Student: What surface does this nanobody cover on its target, an acyl carrier protein from Streptomycetaceae?

Target: MSATRSGVELSPERKAQVKEIVCEVLEVDPAEVLDSTLFIEELDADSLRTIEMLAGLERTLGIDLAEAPIEGMVNLDGVYAVVAESEAK

Starting nanobody: QVQLVETGGGLVQAGGSLRLSCAASGRPFSKIIMAWFRQAPGTEREFVALILQGFPPDYADSVKGRFVISRDNDKNMAYLQMNSLKSEDTAIYYCGAINLSDFGSLSPGLEGWYWGQGTQVTVSS

This is the structural model for those sequences.
């Protein structure tokens, strides 16, 4: 059922890949990051770092975030949702 | 494919304000980051501020609290409101734009950026 869009949640393995990319760009220890941890407020990531993360996700995962609702990508849960929607296309 | 034109530079007294404008034309396929950089004689081009729709703006430490970047997507414009200007703010200010997918670094070798011709800002004491 991999061709079905919308409502598909990332597999645990895919979430791990996304988390690795995000934590590498933000230069944080993945063990200290929960899915709900806010990048800016709790990890002291500035907007530049957050934007670098988005660019890295597009390049590494080969996804198109151009029309994604990126305003909600303030923690890993938000990133997972956007990546899942983009990959369902 | 993106063309950028800066306006609003000039001579201003220290402590004063200026507002720079950047008109963008062309149509990128992806989300676009707009930014201001500046360069004083004998120095490297220096990041000042950037903005991506949906995210808080980011600023260089030297201008934080004094400068405000904004954009008007309907008019394809970016703005830099510069307050409490100091003599060390004297520089040519460049508007830059880059697609999100091409964004990697603010360091030298700013590959993938589109640039305007620059506008001179001079702050007199």
């Amino acid at each position: 059922m991999s061709a079905t869009r919308s409502g598909v949640e990332l597999s645990p393995e895919r979430k791990a890949q996304v988390k690795e990319i995000v934590c590498e760009v933000l230069e944080v220890d993945p063990a200290e990051v929960l899915d709900s941890t806010l990048f800016i407020e709790e990890l002291d990531a500035d907007s530049l770092r957050t934007i670098e993360m988005l660019a890295g996700l597009e390049r590494t995962l080969g996804i198109d975030l151009a029309e994604a609702p990126i305003e909600g990508m303030v923690n890993l849960d938000g990133v997972y949702a956007v990546v899942a929607e983009s990959e369902a296309k | 494919q993106v063309q950028l034109v800066e306006t609003g530079g000039g001579l201003v007294q220290a402590g004063g304000s200026l507002r720079l404008s950047c008109a963008a034309s062309g149509r990128p396929f992806s989300k676009i980051i707009m930014a201001w950089f500046r360069q004083a004689p004998g120095t490297e081009r220096e990041f000042v501020a950037l903005i991506l729709q949906g995210f808080p703006p980011d600023y260089a430490d030297s201008v934080k609290g004094r400068f405000v970047i904004s954009r008007d997507n309907d008019k394809n414009m970016a703005y830099l409101q510069m307050n409490s200007l100091k003599s060390e703010d004297t520089a040519i200010y460049y508007c830059g734009a880059i697609n999100l997918s091409d964004f990697g670094s603010l360091s030298p070798g700013l590959e993938g950026w589109y640039w305007g011709q620059g506008t001179q800002v001079t702050v007199s004491s």

Tutor: It covers a largely hydrophobic helical face, including target L48, I51, L54 and A55, and a neighbouring loop bearing A66 and I70. Acidic residues lie around the edge. Numbering runs sequentially along each chain, without an antibody scheme. All structures and effects here come from comparing computed models, and none is measured.

Student: Each trial changes the nanobody and is compared with the best design so far, the reference. How does L50→R/P57→L/D58→R compare in affinity?

Tutor: It is predicted to fall far short. In CDR2, L50 grazed target L48 and I51, P57 grazed S47, and D58 lay against L48, near the like-charged D46. Arginines may suit that greasy patch poorly, but the variant has no reliable placement to inspect.

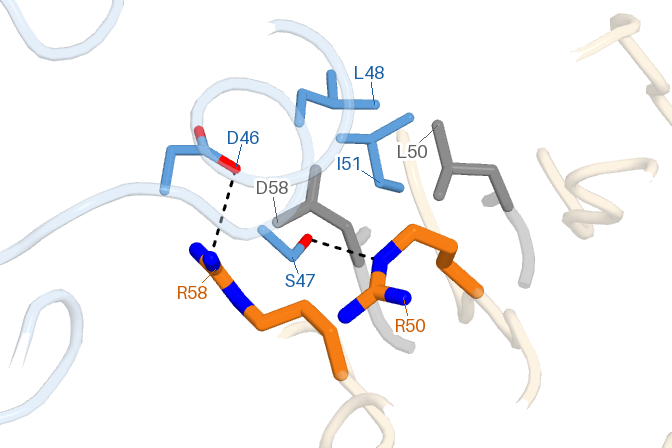
D58→R and L50→R near target D46, L48 and I51, with old side chains gray, new ones orange and target residues blue. Dashes in these pictures mark polar contacts in a single prediction; the description keeps to bonds found in a majority of the models.

Student: Does K31→R compromise recognition?

Tutor: No, predicted recognition is about the same. This CDR1 arginine keeps lysine's packing on target A66 and I70 and adds hydrogen bonds to the backbone of L65, A66 and A68. They bring no clear benefit, so K31 stays.

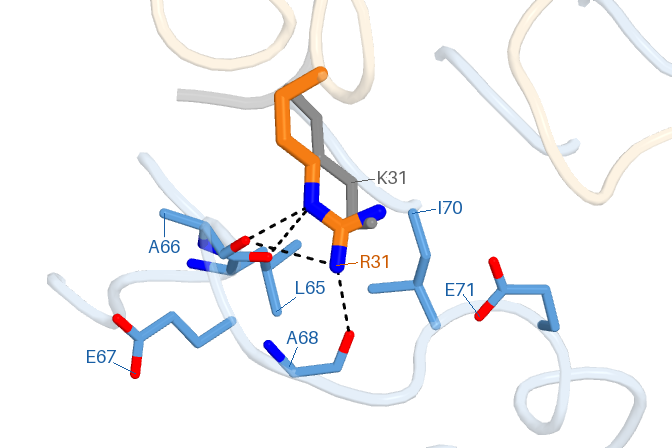
K31→R beside target L65, A66, A68 and I70.

Student: Is F55→K/D58→E/L100→Y a weaker or stronger partner?

Tutor: Weaker, the model suggests, and its position is uncertain. F55 covered target T50, L54 and I70, while L100 in CDR3 covered L54 and A55. Lysine brings charge to a nonpolar contact, tyrosine adds bulk and glutamate keeps the charge at 58. Any could contribute.

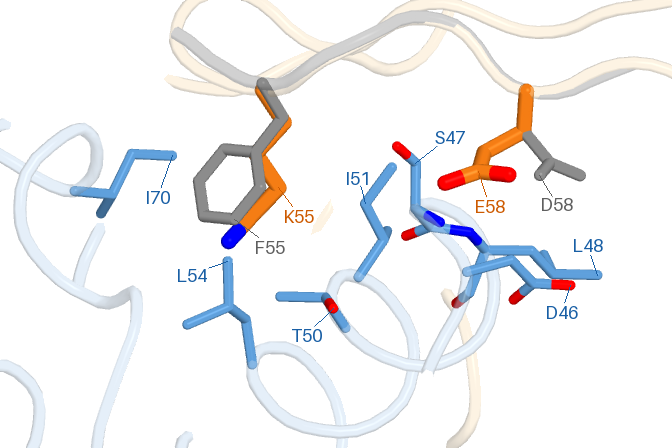
F55→K and D58→E, overlaid on the reference pose near target D46, L48, L54 and I70.

Student: How does L100→R compare on its own?

Tutor: It falls short in the prediction, with no dependable docking. Leucine offered a compact hydrocarbon surface to target L54 and A55. A long, charged side chain probably fits there badly, even with acidic residues nearby.

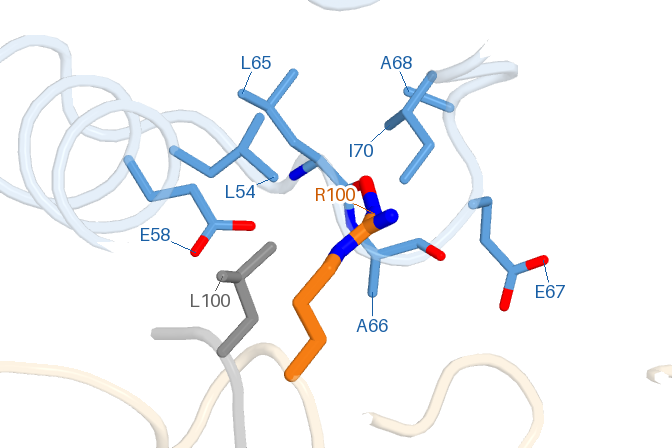
L100→R near target L54, E58 and A66.

Student: Does L50→Q/F55→W/S101→I compromise recognition?

Tutor: Yes, predicted recognition suffers, and no clear pose emerges. Glutamine puts a polar group by target L48 and I51, and tryptophan enlarges the ring that lay on L54 and I70. Isoleucine replaces a small CDR3 serine that brushed E58 and R59. Their effects cannot be separated.

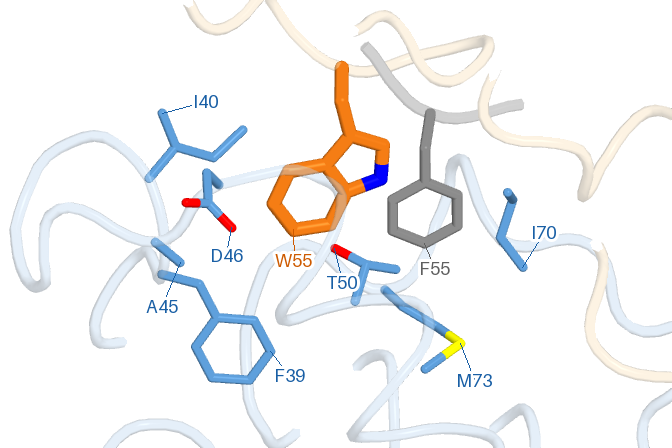
F55→W near target I40, T50 and I70.

Student: Is F55→P/P57→I/N99→S weaker or stronger?

Tutor: Weaker, by prediction. The ring covering target T50, L54 and I70 goes, whereas P57 only brushed S47 and N99 had no lasting contact. Moving a proline could also reshape CDR2, but the complex is too uncertain to tell.

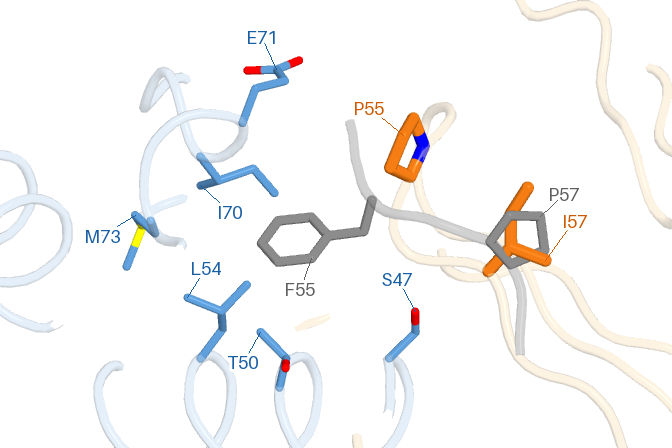
F55→P and P57→I, overlaid on the reference pose near target S47, T50, L54 and I70.

Student: Where does Q53→L/F103→N stand against the reference?

Tutor: It is expected to fall short, and it finds no settled position. Q53 only skimmed target I70 and E71. F103, in CDR3, lay across L48, I51, E52 and A55, with its backbone hydrogen-bonded to R59. A small amide probably cannot replace that ring, though Q53 changes too.

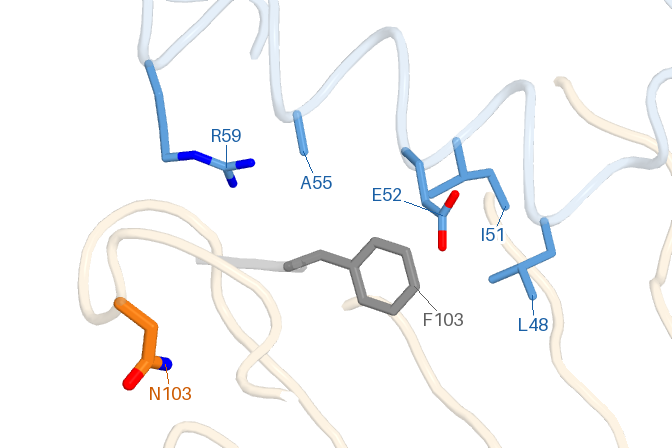
F103→N, overlaid on the reference pose by target L48, I51, E52 and A55.

Student: Does F103→T alone compromise recognition?

Tutor: Yes, the model finds it compromised and cannot place the nanobody reliably. Threonine is short and partly polar. With nothing else changed, this suggests that the helical face around target L48 and I51 needs a broad hydrophobic cover.

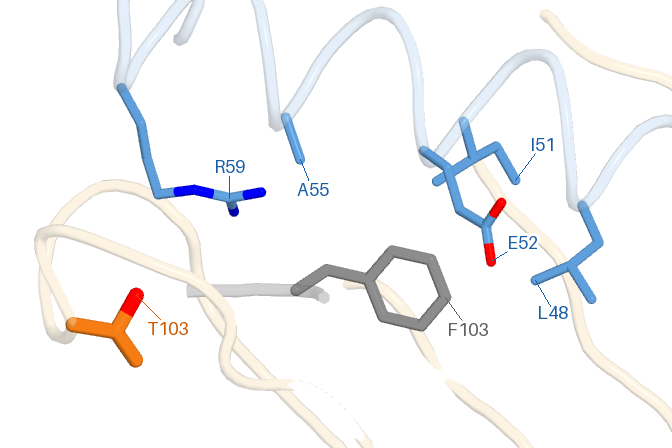
F103→T, overlaid on the reference pose by target L48, I51 and A55.

Student: Is P56→L/P57→A/S105→V weaker or stronger?

Tutor: Stronger, it appears from the model, so it becomes the reference. P56 touched target I40 and made a backbone hydrogen bond to S47; L56 instead nestles against T50, I51 and I70. A57 still brushes S47, and V105 now grazes R59. Elsewhere, nanobody S30 gains a hydrogen bond to E67 and Q53 gains one to the A66 backbone, while F55 leaves L54 and L106 leaves L48. Removing the prolines may let CDR2 reseat, but no single change can take the credit.

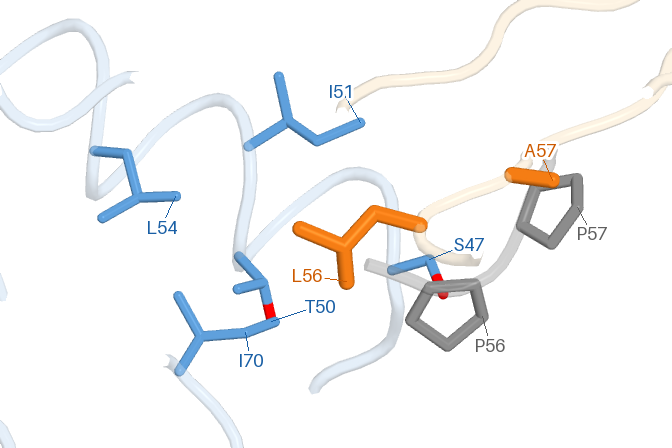
P56→L and P57→A near target S47, T50, I51 and I70, with the old binder overlaid on the new pose.

Student: How does S30→A/L52→I/F103→G compare?

Tutor: Its predicted affinity falls far short, and its placement is unresolved. Alanine lacks the hydroxyl that bonded to target E67, isoleucine alters the shape resting on I51, and glycine removes the ring at 103. That last loss fits the threonine result, though all three may matter.

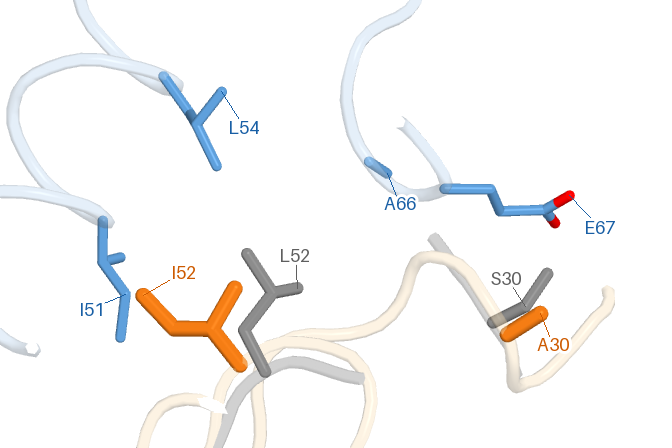
L52→I and S30→A, overlaid on the reference pose near target I51, A66 and E67.

Student: Does D58→H/G112→M compromise recognition?

Tutor: No, predicted recognition improves, and both changes are carried forward. Histidine rests on target L48 as aspartate did, and position 112 in CDR3 makes no persistent contact either way. A mostly neutral ring may suit a leucine on an acidic protein better, but M112 could be helping indirectly.

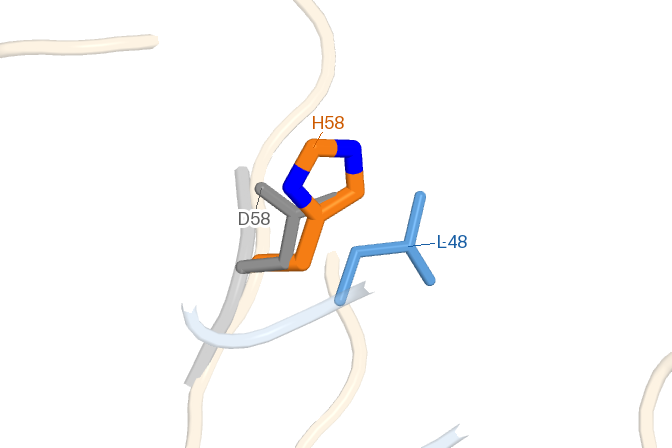
D58→H beside target L48.

Student: Is I33→V/A57→T/L110→I weaker or stronger?

Tutor: Weaker, in the prediction. I33, in CDR1, sat against target I51, which the shorter valine scarcely reaches. Position 57 still grazes S47, and 110 stays off the interface. Nanobody S101 gains a backbone hydrogen bond to E58, while V105 loses its contact with R59. Looser packing on I51 is a plausible cause, though not an isolated one.

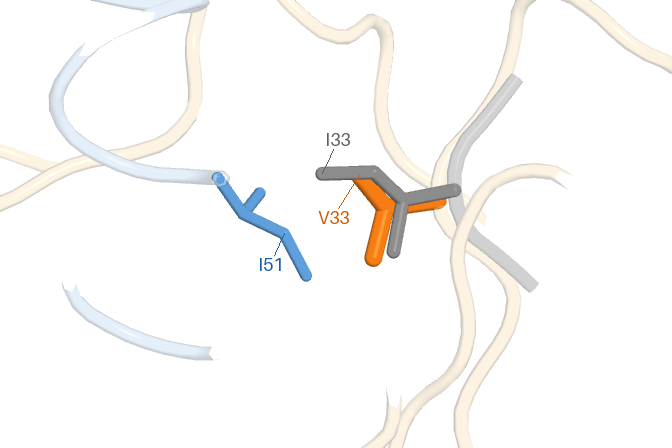
I33→V beside target I51.

Student: How does G54→P compare?

Tutor: It is predicted to outperform the reference and takes its place. Neither residue has a stable target contact, and neighbouring F55 loses its packing on target I70, so contacts do not explain the gain. Proline may stiffen CDR2 in a useful shape.

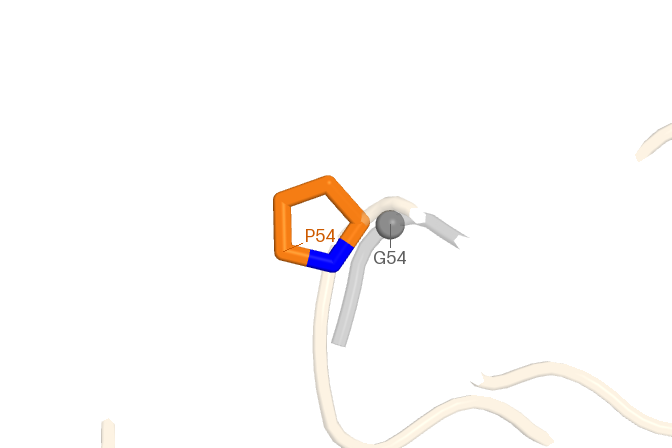
G54→P, with no target residue close enough to draw.

Student: Does S30→A/L50→A/L56→Y compromise recognition?

Tutor: Yes, severely in the model, leaving no trustworthy pose. The hydroxyl that bonded to target E67 goes, and L50, which skimmed I51, shrinks. Tyrosine may also be too large for the place L56 filled among S47, T50, I51 and I70.

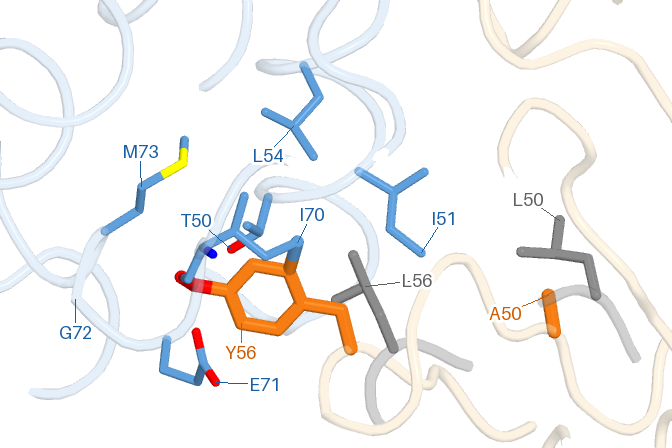
L56→Y and L50→A near target T50, I51, L54 and I70.

Student: Is F55→L weaker or stronger?

Tutor: Apparently neither, going by the prediction, so F55 stays. In this reference the ring has no consistent target contact, and leucine only brushes S47 and I70. Position 55 began in the interface but now seems peripheral.

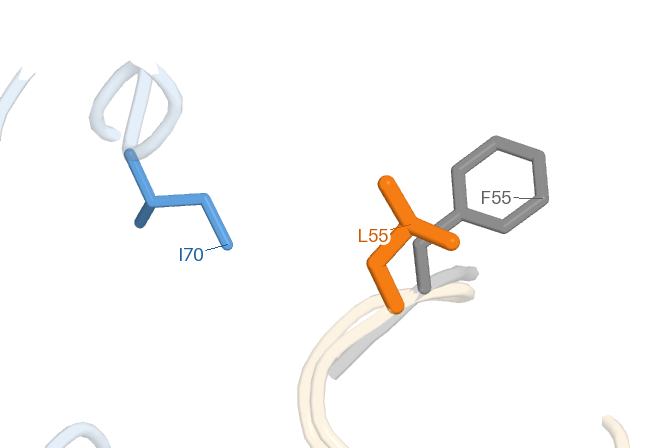
F55→L near target I70.

Student: How does L110→I compare by itself?

Tutor: It matches the reference closely in the model and is not kept. Neither CDR3 side chain holds a contact with the target. This hints that the earlier loss with I33→V/A57→T/L110→I came from the other changes, although the reference has since changed.

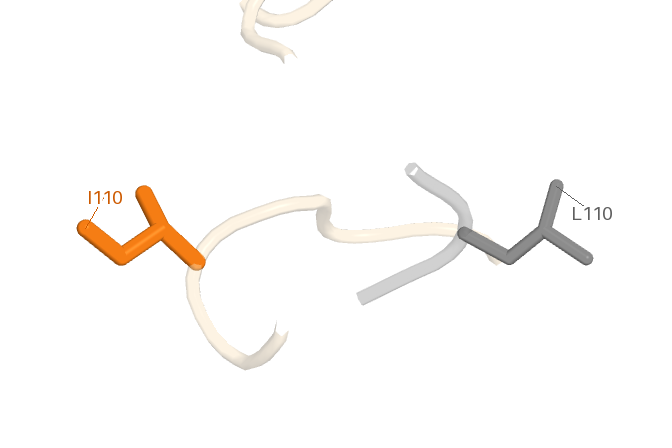
L110→I, with the old binder overlaid on the new pose and no target residue close enough to draw.

Student: Does Q53→S/F103→L compromise recognition?

Tutor: Yes, the predicted loss is large. Q53 hydrogen-bonded to the backbone of target A66 and A68, which the shorter serine does not reach. F103 covered L48, I51 and E52, but leucine keeps only I51. Nanobody L52 also loses A66, and S101 loses E58 and R59. The hold on both loop and helix loosens, so either change could be responsible.

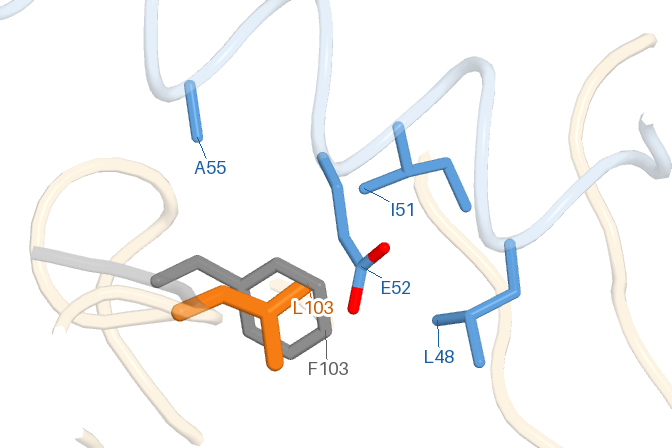
F103→L against target L48, I51, E52 and A55.

Student: Is Q53→M/L56→Y/F103→L weaker or stronger?

Tutor: Much weaker, the model indicates, with no convincing placement. Methionine has roughly glutamine's length but lacks the amide that bonded to the target loop. Tyrosine may crowd T50, I51 and I70, and leucine offers the helix less surface than phenylalanine.

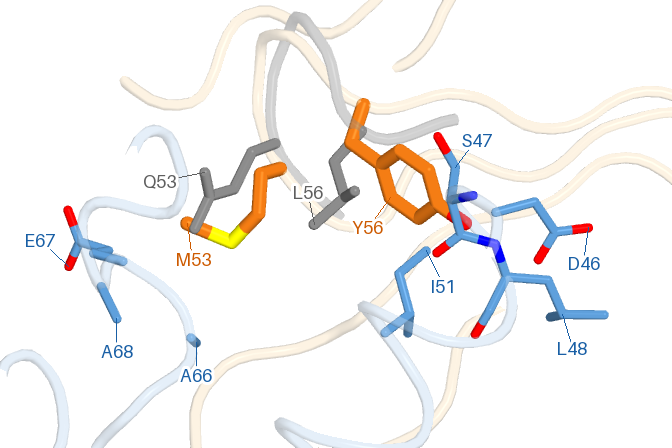
L56→Y and Q53→M, overlaid on the reference pose near target S47, I51, A66 and A68.

Student: How does F55→L/P108→E compare?

Tutor: It comes out about level in predicted affinity, so the reference stays. L55 again skims target S47 and I70, where F55 had no firm contact. Neither proline nor glutamate at 108 engages the target, which may be why the added charge is tolerated.

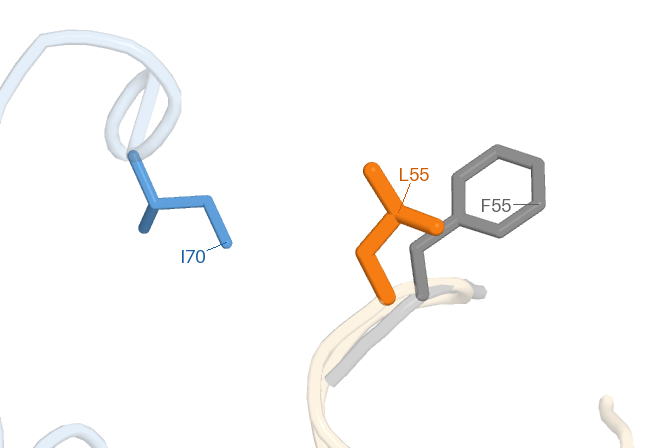
F55→L near target I70.

Student: Which design is best overall?

Tutor: The one carrying G54→P/P56→L/P57→A/D58→H/S105→V/G112→M. It is predicted to bind far better than the start, with a confidently modelled interface.

Final nanobody: QVQLVETGGGLVQAGGSLRLSCAASGRPFSKIIMAWFRQAPGTEREFVALILQPFLAHYADSVKGRFVISRDNDKNMAYLQMNSLKSEDTAIYYCGAINLSDFGVLSPGLEMWYWGQGTQVTVSS

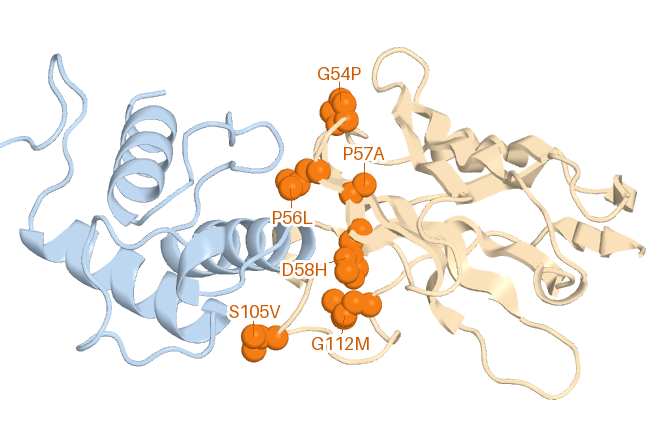
The final complex, with the target pale blue, the binder pale orange and the side chains that differ from the start as orange spheres.

Student: What does this target want from a binder?

Tutor: The predictions favor well-fitted hydrophobic cover for its helical face. That means an aromatic ring at nanobody 103 over target L48, I51 and E52, and leucine at 100 over L54 and A55, both supported by single changes. Nanobody I33, L52 and L56 close around target I51, and H58 rests on L48, though the evidence for these comes from combined changes.

At the edge, the favored design uses polar partners: nanobody Q53 bonds to the backbone of target A66 and A68, S30 bonds to E67, and K31 forms a salt bridge with D64. Proline at 54 helps without a direct contact, while 55, 108 and 110 tolerate the changes tried on the best design. The predictions argue against arginine at 100 and smaller side chains at 103 and, less directly, against tyrosine at 56, shortening I33 or losing the hydrogen-bonding groups at 30 and 53.